How can a small helical protein hold on to a surface where greasy side chains lie among charged ones? That is the problem at this site on YajD, a putative HNH nuclease from Dorea. Aromatic and aliphatic groups offer places to pack, while nearby lysines and arginines bring both long carbon stems and positive tips.

The target sequence: MAEWTKEKIKQLIAEDKLYRFYKSREWKELKEKVLKEFHNECLWCREKGIISKAEEVHHIQYVKKYPELALCEYYDYRGQRYRNLVPLCHDCHDRAHERMKYKKKKQVNEERW

The starting design, a 63-residue minibinder: QAIISKFFDAAEAGDLRGLEQVAREAERLIRRAMRDGSGKEFLPVYAWLERQAEELLEEARNQ

Predicted structure:
């Protein structure tokens, strides 16, 4: 039986324990598979014409929004299959999670909470 | 300039027109890749960029 079901991931998110998923053997094995498939090259840097070592794997469909896709290498959208897990260097991974420049004014208010 | 760089420049600047241009460019690149395979290895980049640009534009419209 799959231990990391949609329901389990939703529970971890609600309890602020998603780190347990990311420490799991299942995630680490899938991450290693994806990194190896891309020869440890950051995909976003490659689109810029730059070679950089990938050390992270990013979910195109965020786990918090789509817990059912947490261990899915691909997803289907409008009859097409897209890759869900992409290799990124640390900088690109950080930037992928940081949309904050656009939200600077909102973020100031939210940070006071 | 690579489309991913255009996205981050536009997002950092709050440039809504730039975000619209990124979304349209991402859609065009996806269609080209599906049609003839050009840039197919970057489909996840284009898909991510289109979605991110559209979400930022929607957020701006709802303010």

All structures and binding effects here are computed, and would need confirming by experiment. Each round modifies the current lead and is compared with it.

Round 1 makes the substitution F42L in the binder's third helix, where the phenylalanine rests against target L43, R46 and E47. The result is a predicted loss. Leucine reaches the same residues, but probably covers them less well than a flat ring.

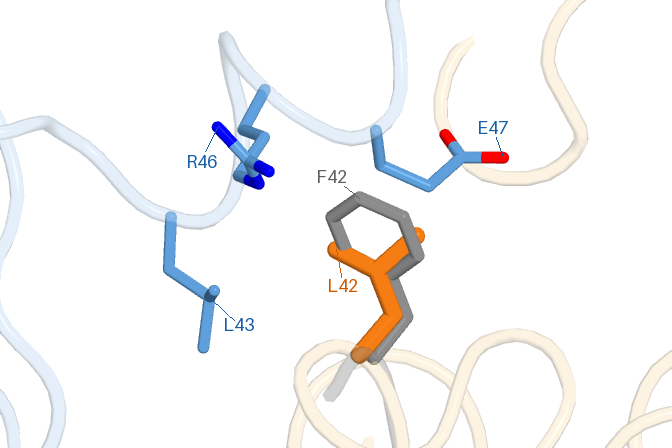
F42L beside target L43, R46 and E47, with the old side chain gray, the new one orange and the target's residues blue. Each close-up shows one of several predicted models, with close polar atoms joined by dashes; the discussion ignores those that don't recur across predictions.

Round 2 tries W48T. This tryptophan, also in helix 3, nestles against target W44, I60 and A96 and hydrogen-bonds to target H58. Predicted binding is far weaker, and the variant cannot be placed reliably on the target. Threonine is presumably too small to span that patch.

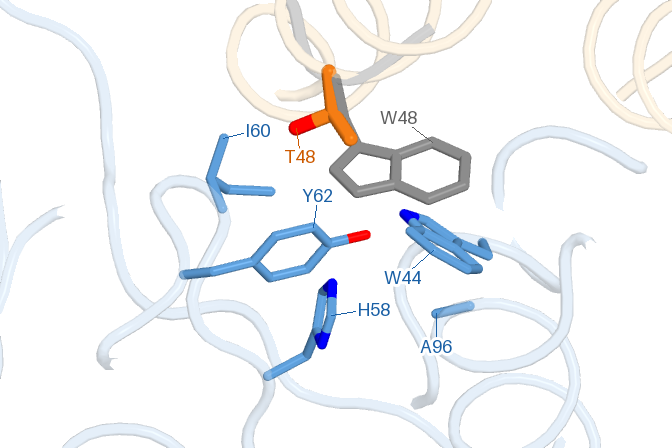
W48T, laid onto the earlier design's pose, with target W44, H58, I60 and A96.

Round 3 moves to helix 1 with I4F. The isoleucine touches target W44 and K48, and its backbone hydrogen-bonds to target E47. The variant scores far below the current lead, with no trustworthy binding geometry. A rigid ring may not fit this space.

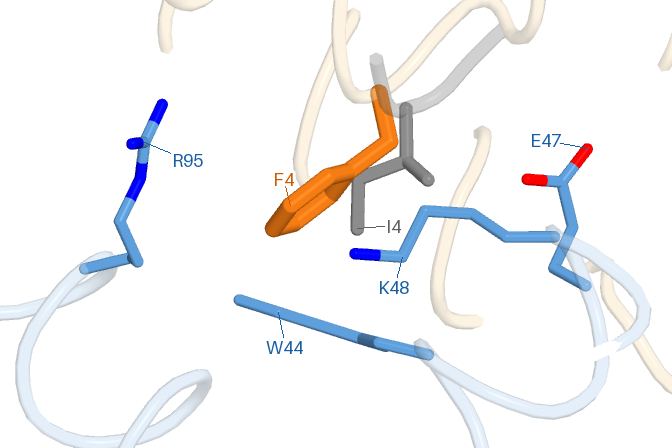
I4F among target W44, E47, K48 and R95.

In round 4, R51M replaces a helix 3 arginine that leans on and hydrogen-bonds to target Y66, close to the positive charge of target K65. Predicted binding is stronger, and this becomes the current lead. Methionine only grazes target I60, Q61 and Y75, so the benefit may come mostly from relieving repulsion between like charges.

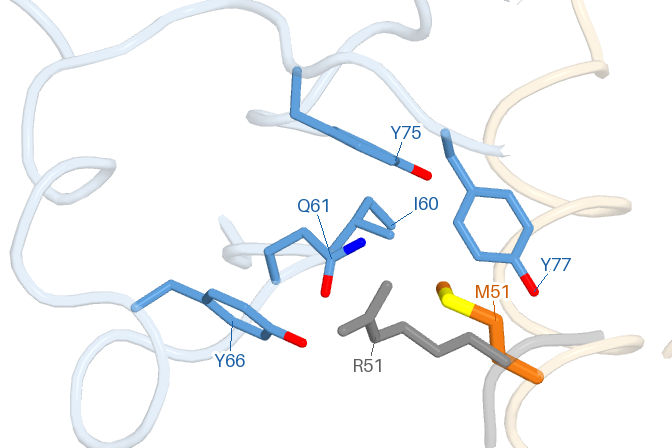
R51M with target I60, Q61, Y66 and Y75.

Round 5 pairs E12D with L49A. Binder E12, in helix 1, forms a salt bridge with target R95, while binder L49, in helix 3, has no consistent target contact. Together they bring a predicted gain, and both are carried forward. Aspartate keeps the bridge, alanine stays clear of the target, and binder I3 gains a backbone hydrogen bond to target E47. Neither substitution can be credited alone.

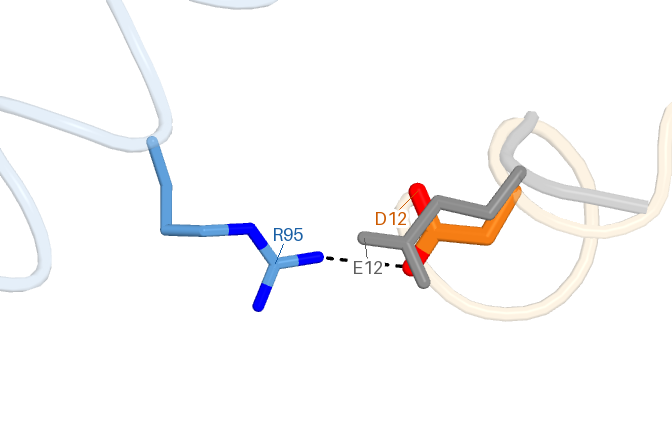
E12D next to target R95.

Round 6 tests I4Y, at the isoleucine lying against target W44 and K48. The predicted loss is large. Tyrosine still touches both, but the backbone bond to target E47 disappears, as does the bond from binder W48 to target H58. New salt bridges from binder E50 and E54 to target R78 do not compensate. The ring seems to shift the whole binder.

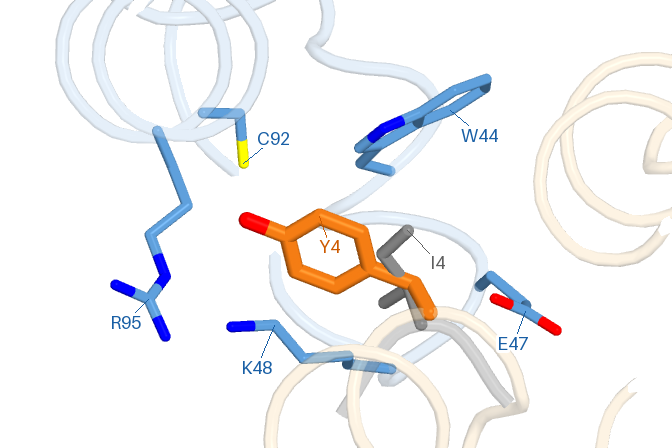
I4Y with target W44, E47, K48 and R95.

Round 7 combines F8I and W48F. Binder F8, in helix 1, contacts target W44 and R95, while binder W48 now reaches target R99 as well as its earlier partners. The pair scores below the current lead. Isoleucine retains only target R95. Phenylalanine keeps target W44 and I60 but loses A96 and R99, and has no ring NH to offer H58. Either smaller side chain could be responsible.

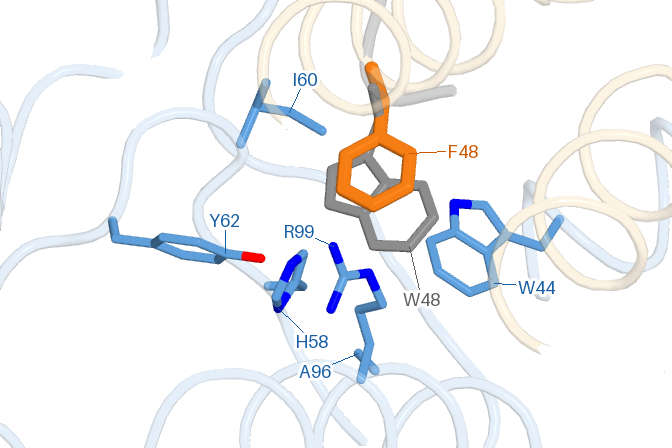
W48F with target W44, H58, I60, A96 and R99.

In round 8, E59D shortens a glutamate late in helix 3 that rests on target K103. Predicted binding is about the same, so the current lead stays. Aspartate just brushes target K106, and binder L56 slips off target R99, suggesting that this edge of the interface contributes little.

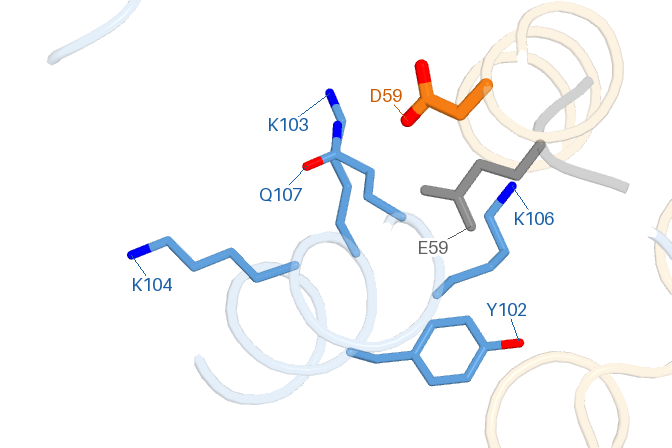
E59D near target K103 and K106.

Round 9 tries I4L, swapping the residue that meets target W44, E47 and K48 for its isomer. Predicted binding weakens. Leucine keeps target W44 but loses K48 and the backbone bond to E47. Since the two are equal in size, isoleucine's branched shape appears to matter, which could also explain the results with rings.

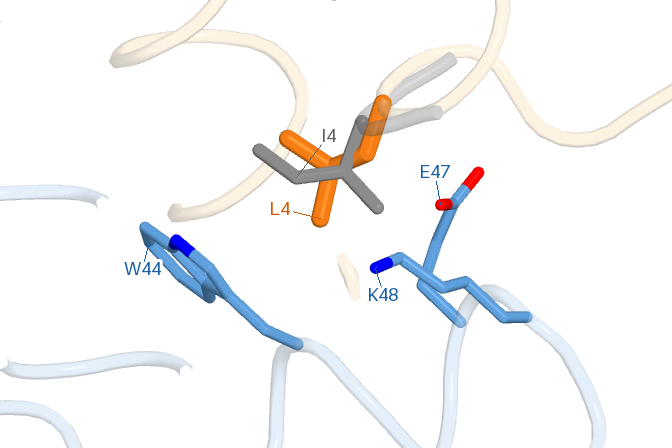
I4L against target W44, E47 and K48.

Round 10 introduces M34F in helix 2, where methionine lies on target Q80 and Y82. This scores above the current lead and replaces it. The partners are unchanged, but a flat, less flexible side chain plausibly sits better against the target's tyrosine and glutamine.

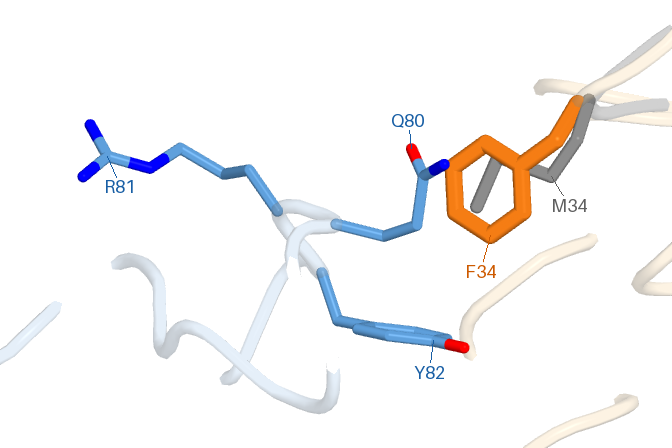
M34F with target Q80, R81 and Y82.

In round 11, E55Q neutralizes a helix 3 glutamate that forms a salt bridge with target K103. The prediction hardly moves, and the glutamate stays. Glutamine gives up the bridge and only skims target R99. The ion pair may be worth little when water can compete for both charges.

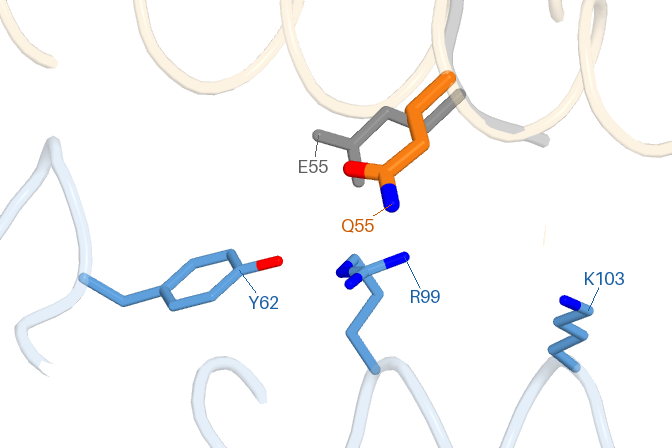
E55Q near target R99 and K103.

Round 12 adds a hydroxyl through F8Y, on a ring now touching target W44, R95 and R99. The variant scores level with the current lead and is set aside. Tyrosine keeps target R95 and hydrogen-bonds to the backbone of target A96, but its other packing is lost, and binder F7 leaves target R99. The trade looks roughly even.

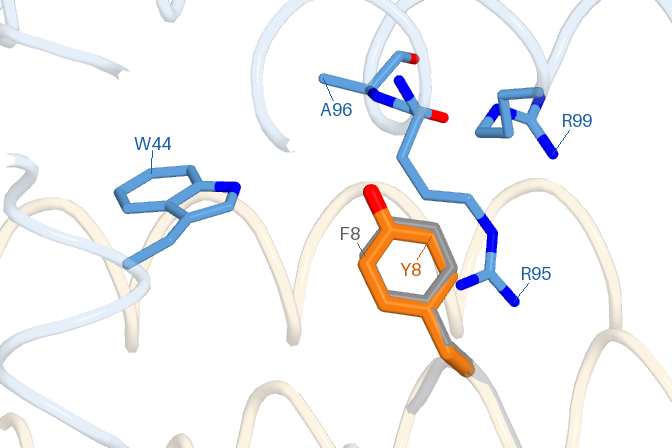
F8Y among target W44, R95, A96 and R99.

Round 13 makes P44L in helix 3, where proline tucks against target L43, I60, R83 and V86. A large predicted loss follows. Leucine keeps those neighbors and adds target L85, yet binder W48 loses both its hydrogen bond to target H58 and its contact with target A96. The extra bulk likely wedges the tryptophan out of place.

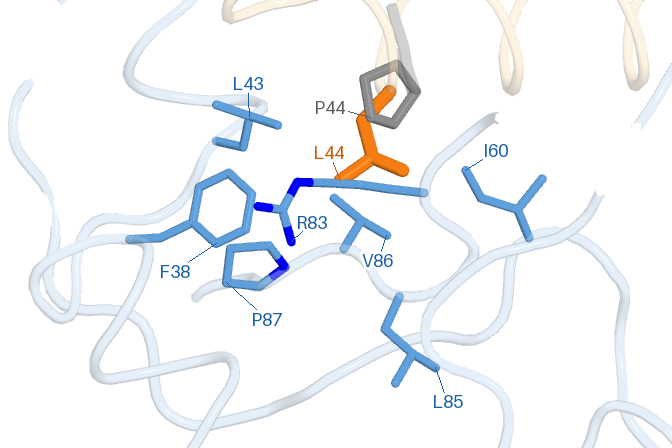
P44L with target L43, I60, R83, L85 and V86.

Round 14 tests A2P in the binder's opening loop, which touches target E47 and K48. There is no clear predicted gain or loss, so alanine remains. Proline makes the same contacts, and stiffening the loop apparently adds nothing.

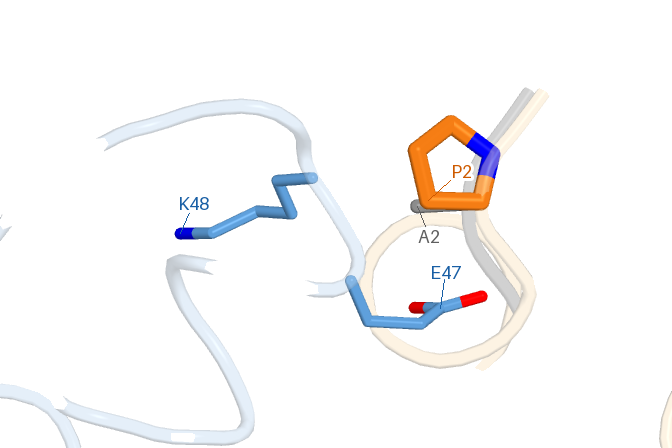
A2P beside target E47 and K48.

In round 15, L56I alters a helix 3 leucine that lies along target R99. Predicted binding holds steady, and the current lead is retained. Isoleucine finds no lasting partner, and binder F8 loses touch with target W44. The leucine's contact therefore seems dispensable.

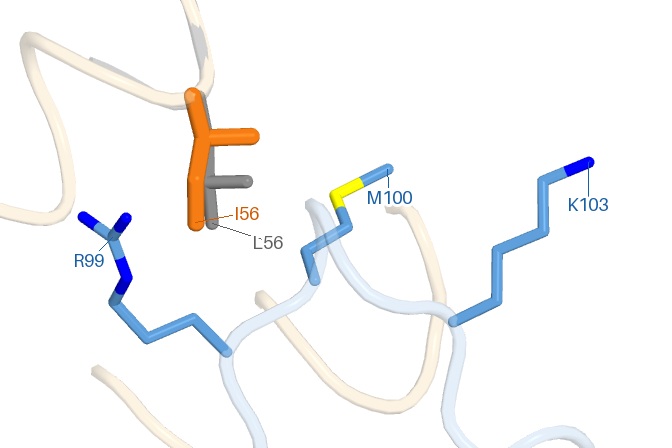
L56I near target R99, M100 and K103.

Round 16 reverses a charge with E59K, where the glutamate now only brushes target K103. The variant scores about even and is not adopted. Lysine makes no regular target contact, so it can probably stay in solvent, away from the target's positive groups.

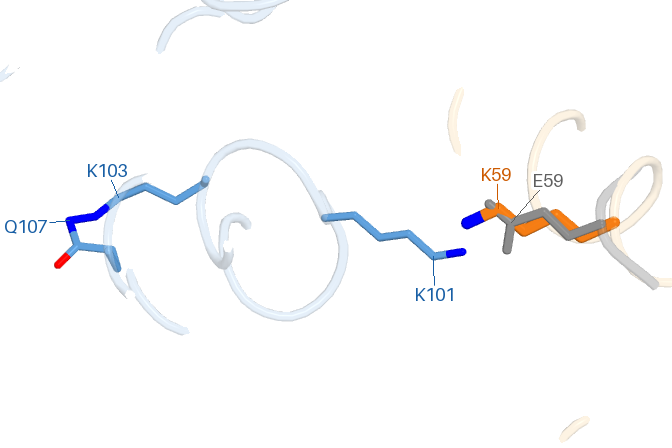
E59K with target K101, K103 and Q107.

Round 17 tries A47I, enlarging a helix 3 alanine that touches target Y82. Predicted binding is essentially unchanged, and alanine is kept. Isoleucine meets the same tyrosine while binder I30 loses it, so one contact may simply displace another.

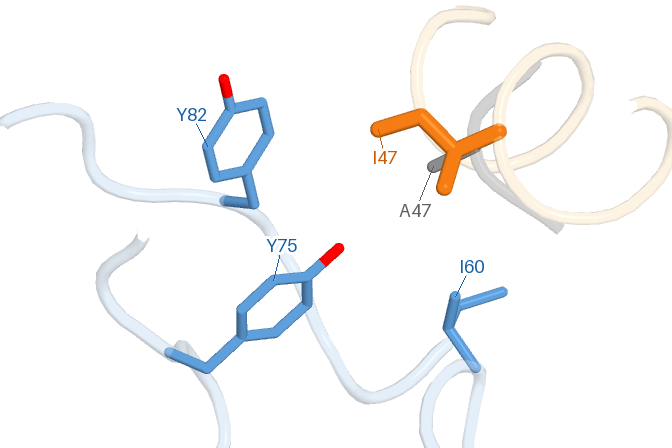
A47I with target I60, Y75 and Y82.

Round 18 joins I3N to W48F. Binder I3, in helix 1, bonds through its backbone to target E47, and binder W48 spans target W44, H58, I60, A96 and R99. Together they give a predicted loss. Asparagine preserves the backbone bond, whereas phenylalanine again keeps only target W44 and I60. That recurring pattern casts suspicion on W48F, although it is never tested alone.

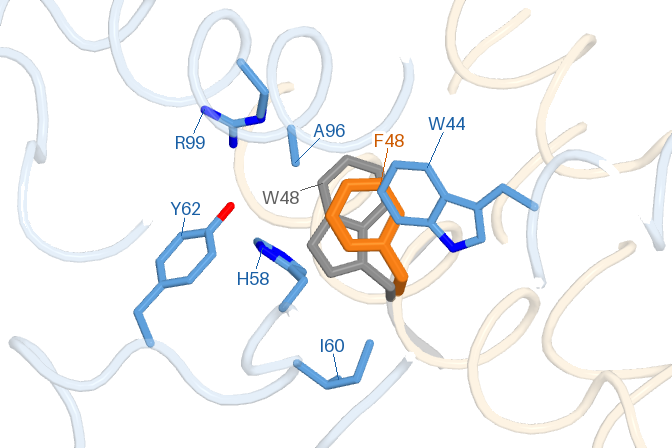
W48F amid target W44, H58, I60, A96 and R99.

Round 19 couples F42W with E59D. Binder F42 covers target L43, R46 and E47, and binder E59 grazes target K103. The pair scores on a par with the current lead, which stands. Tryptophan covers the same patch, aspartate has no steady partner, and binder L56 drops its contact with target R99. Since E59D alone was neutral earlier, the larger ring seems to be tolerated.

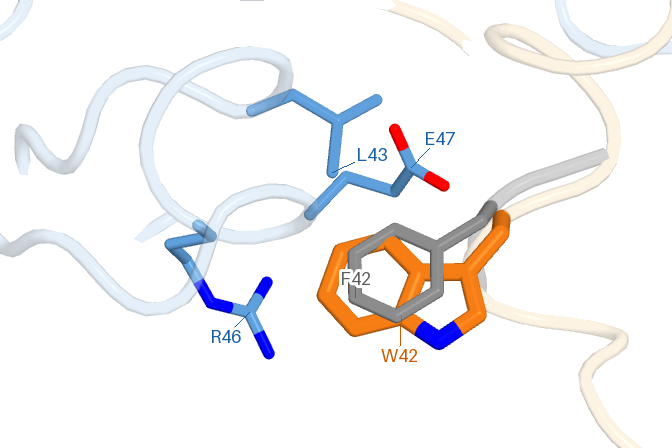
F42W against target L43, R46 and E47.

The best design overall comes from round 10 and carries E12D, M34F, L49A and R51M. Its predicted binding is far stronger than that of the starting design, and its interface is modelled with confidence.

The final sequence: QAIISKFFDAADAGDLRGLEQVAREAERLIRRAFRDGSGKEFLPVYAWAEMQAEELLEEARNQ

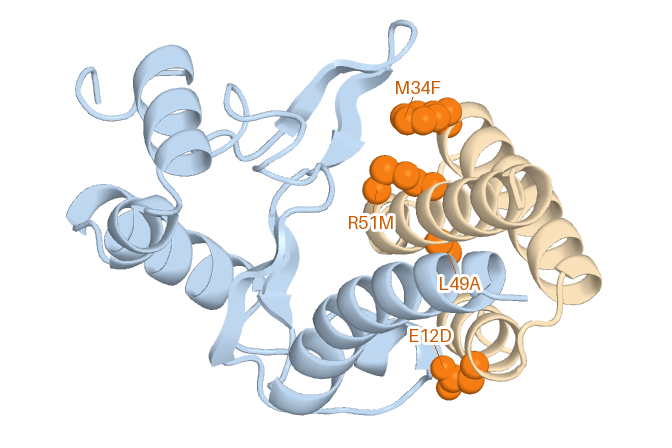
The final complex, with the target pale blue, the binder pale orange and side chains that differ from the start shown as orange spheres.

For this target, the predictions favor a closely fitted core. Binder position 48 wants tryptophan, which covers target W44, I60 and A96 while hydrogen-bonding to H58. Position 44 wants compact proline against target L43 and V86, and position 4 wants isoleucine against target W44 and K48.

Around that core, the predictions favor aromatic rings at binder position 42, over target L43, R46 and E47, and at 34, against target Y82. Either phenylalanine or tyrosine serves at 8. Neutral methionine is preferred to arginine at 51, near target K65. Aspartate at 12, paired with target R95, is favored together with alanine at 49. Binder positions 2, 47, 55, 56 and 59 accept the alternatives tried without predicted benefit.

The changes to avoid are shrinking binder W48 or F42, enlarging P44, reshaping I4 and restoring the positive charge at 51. Above all, the predictions disfavor new peripheral contacts that come at the cost of the tryptophan's fit.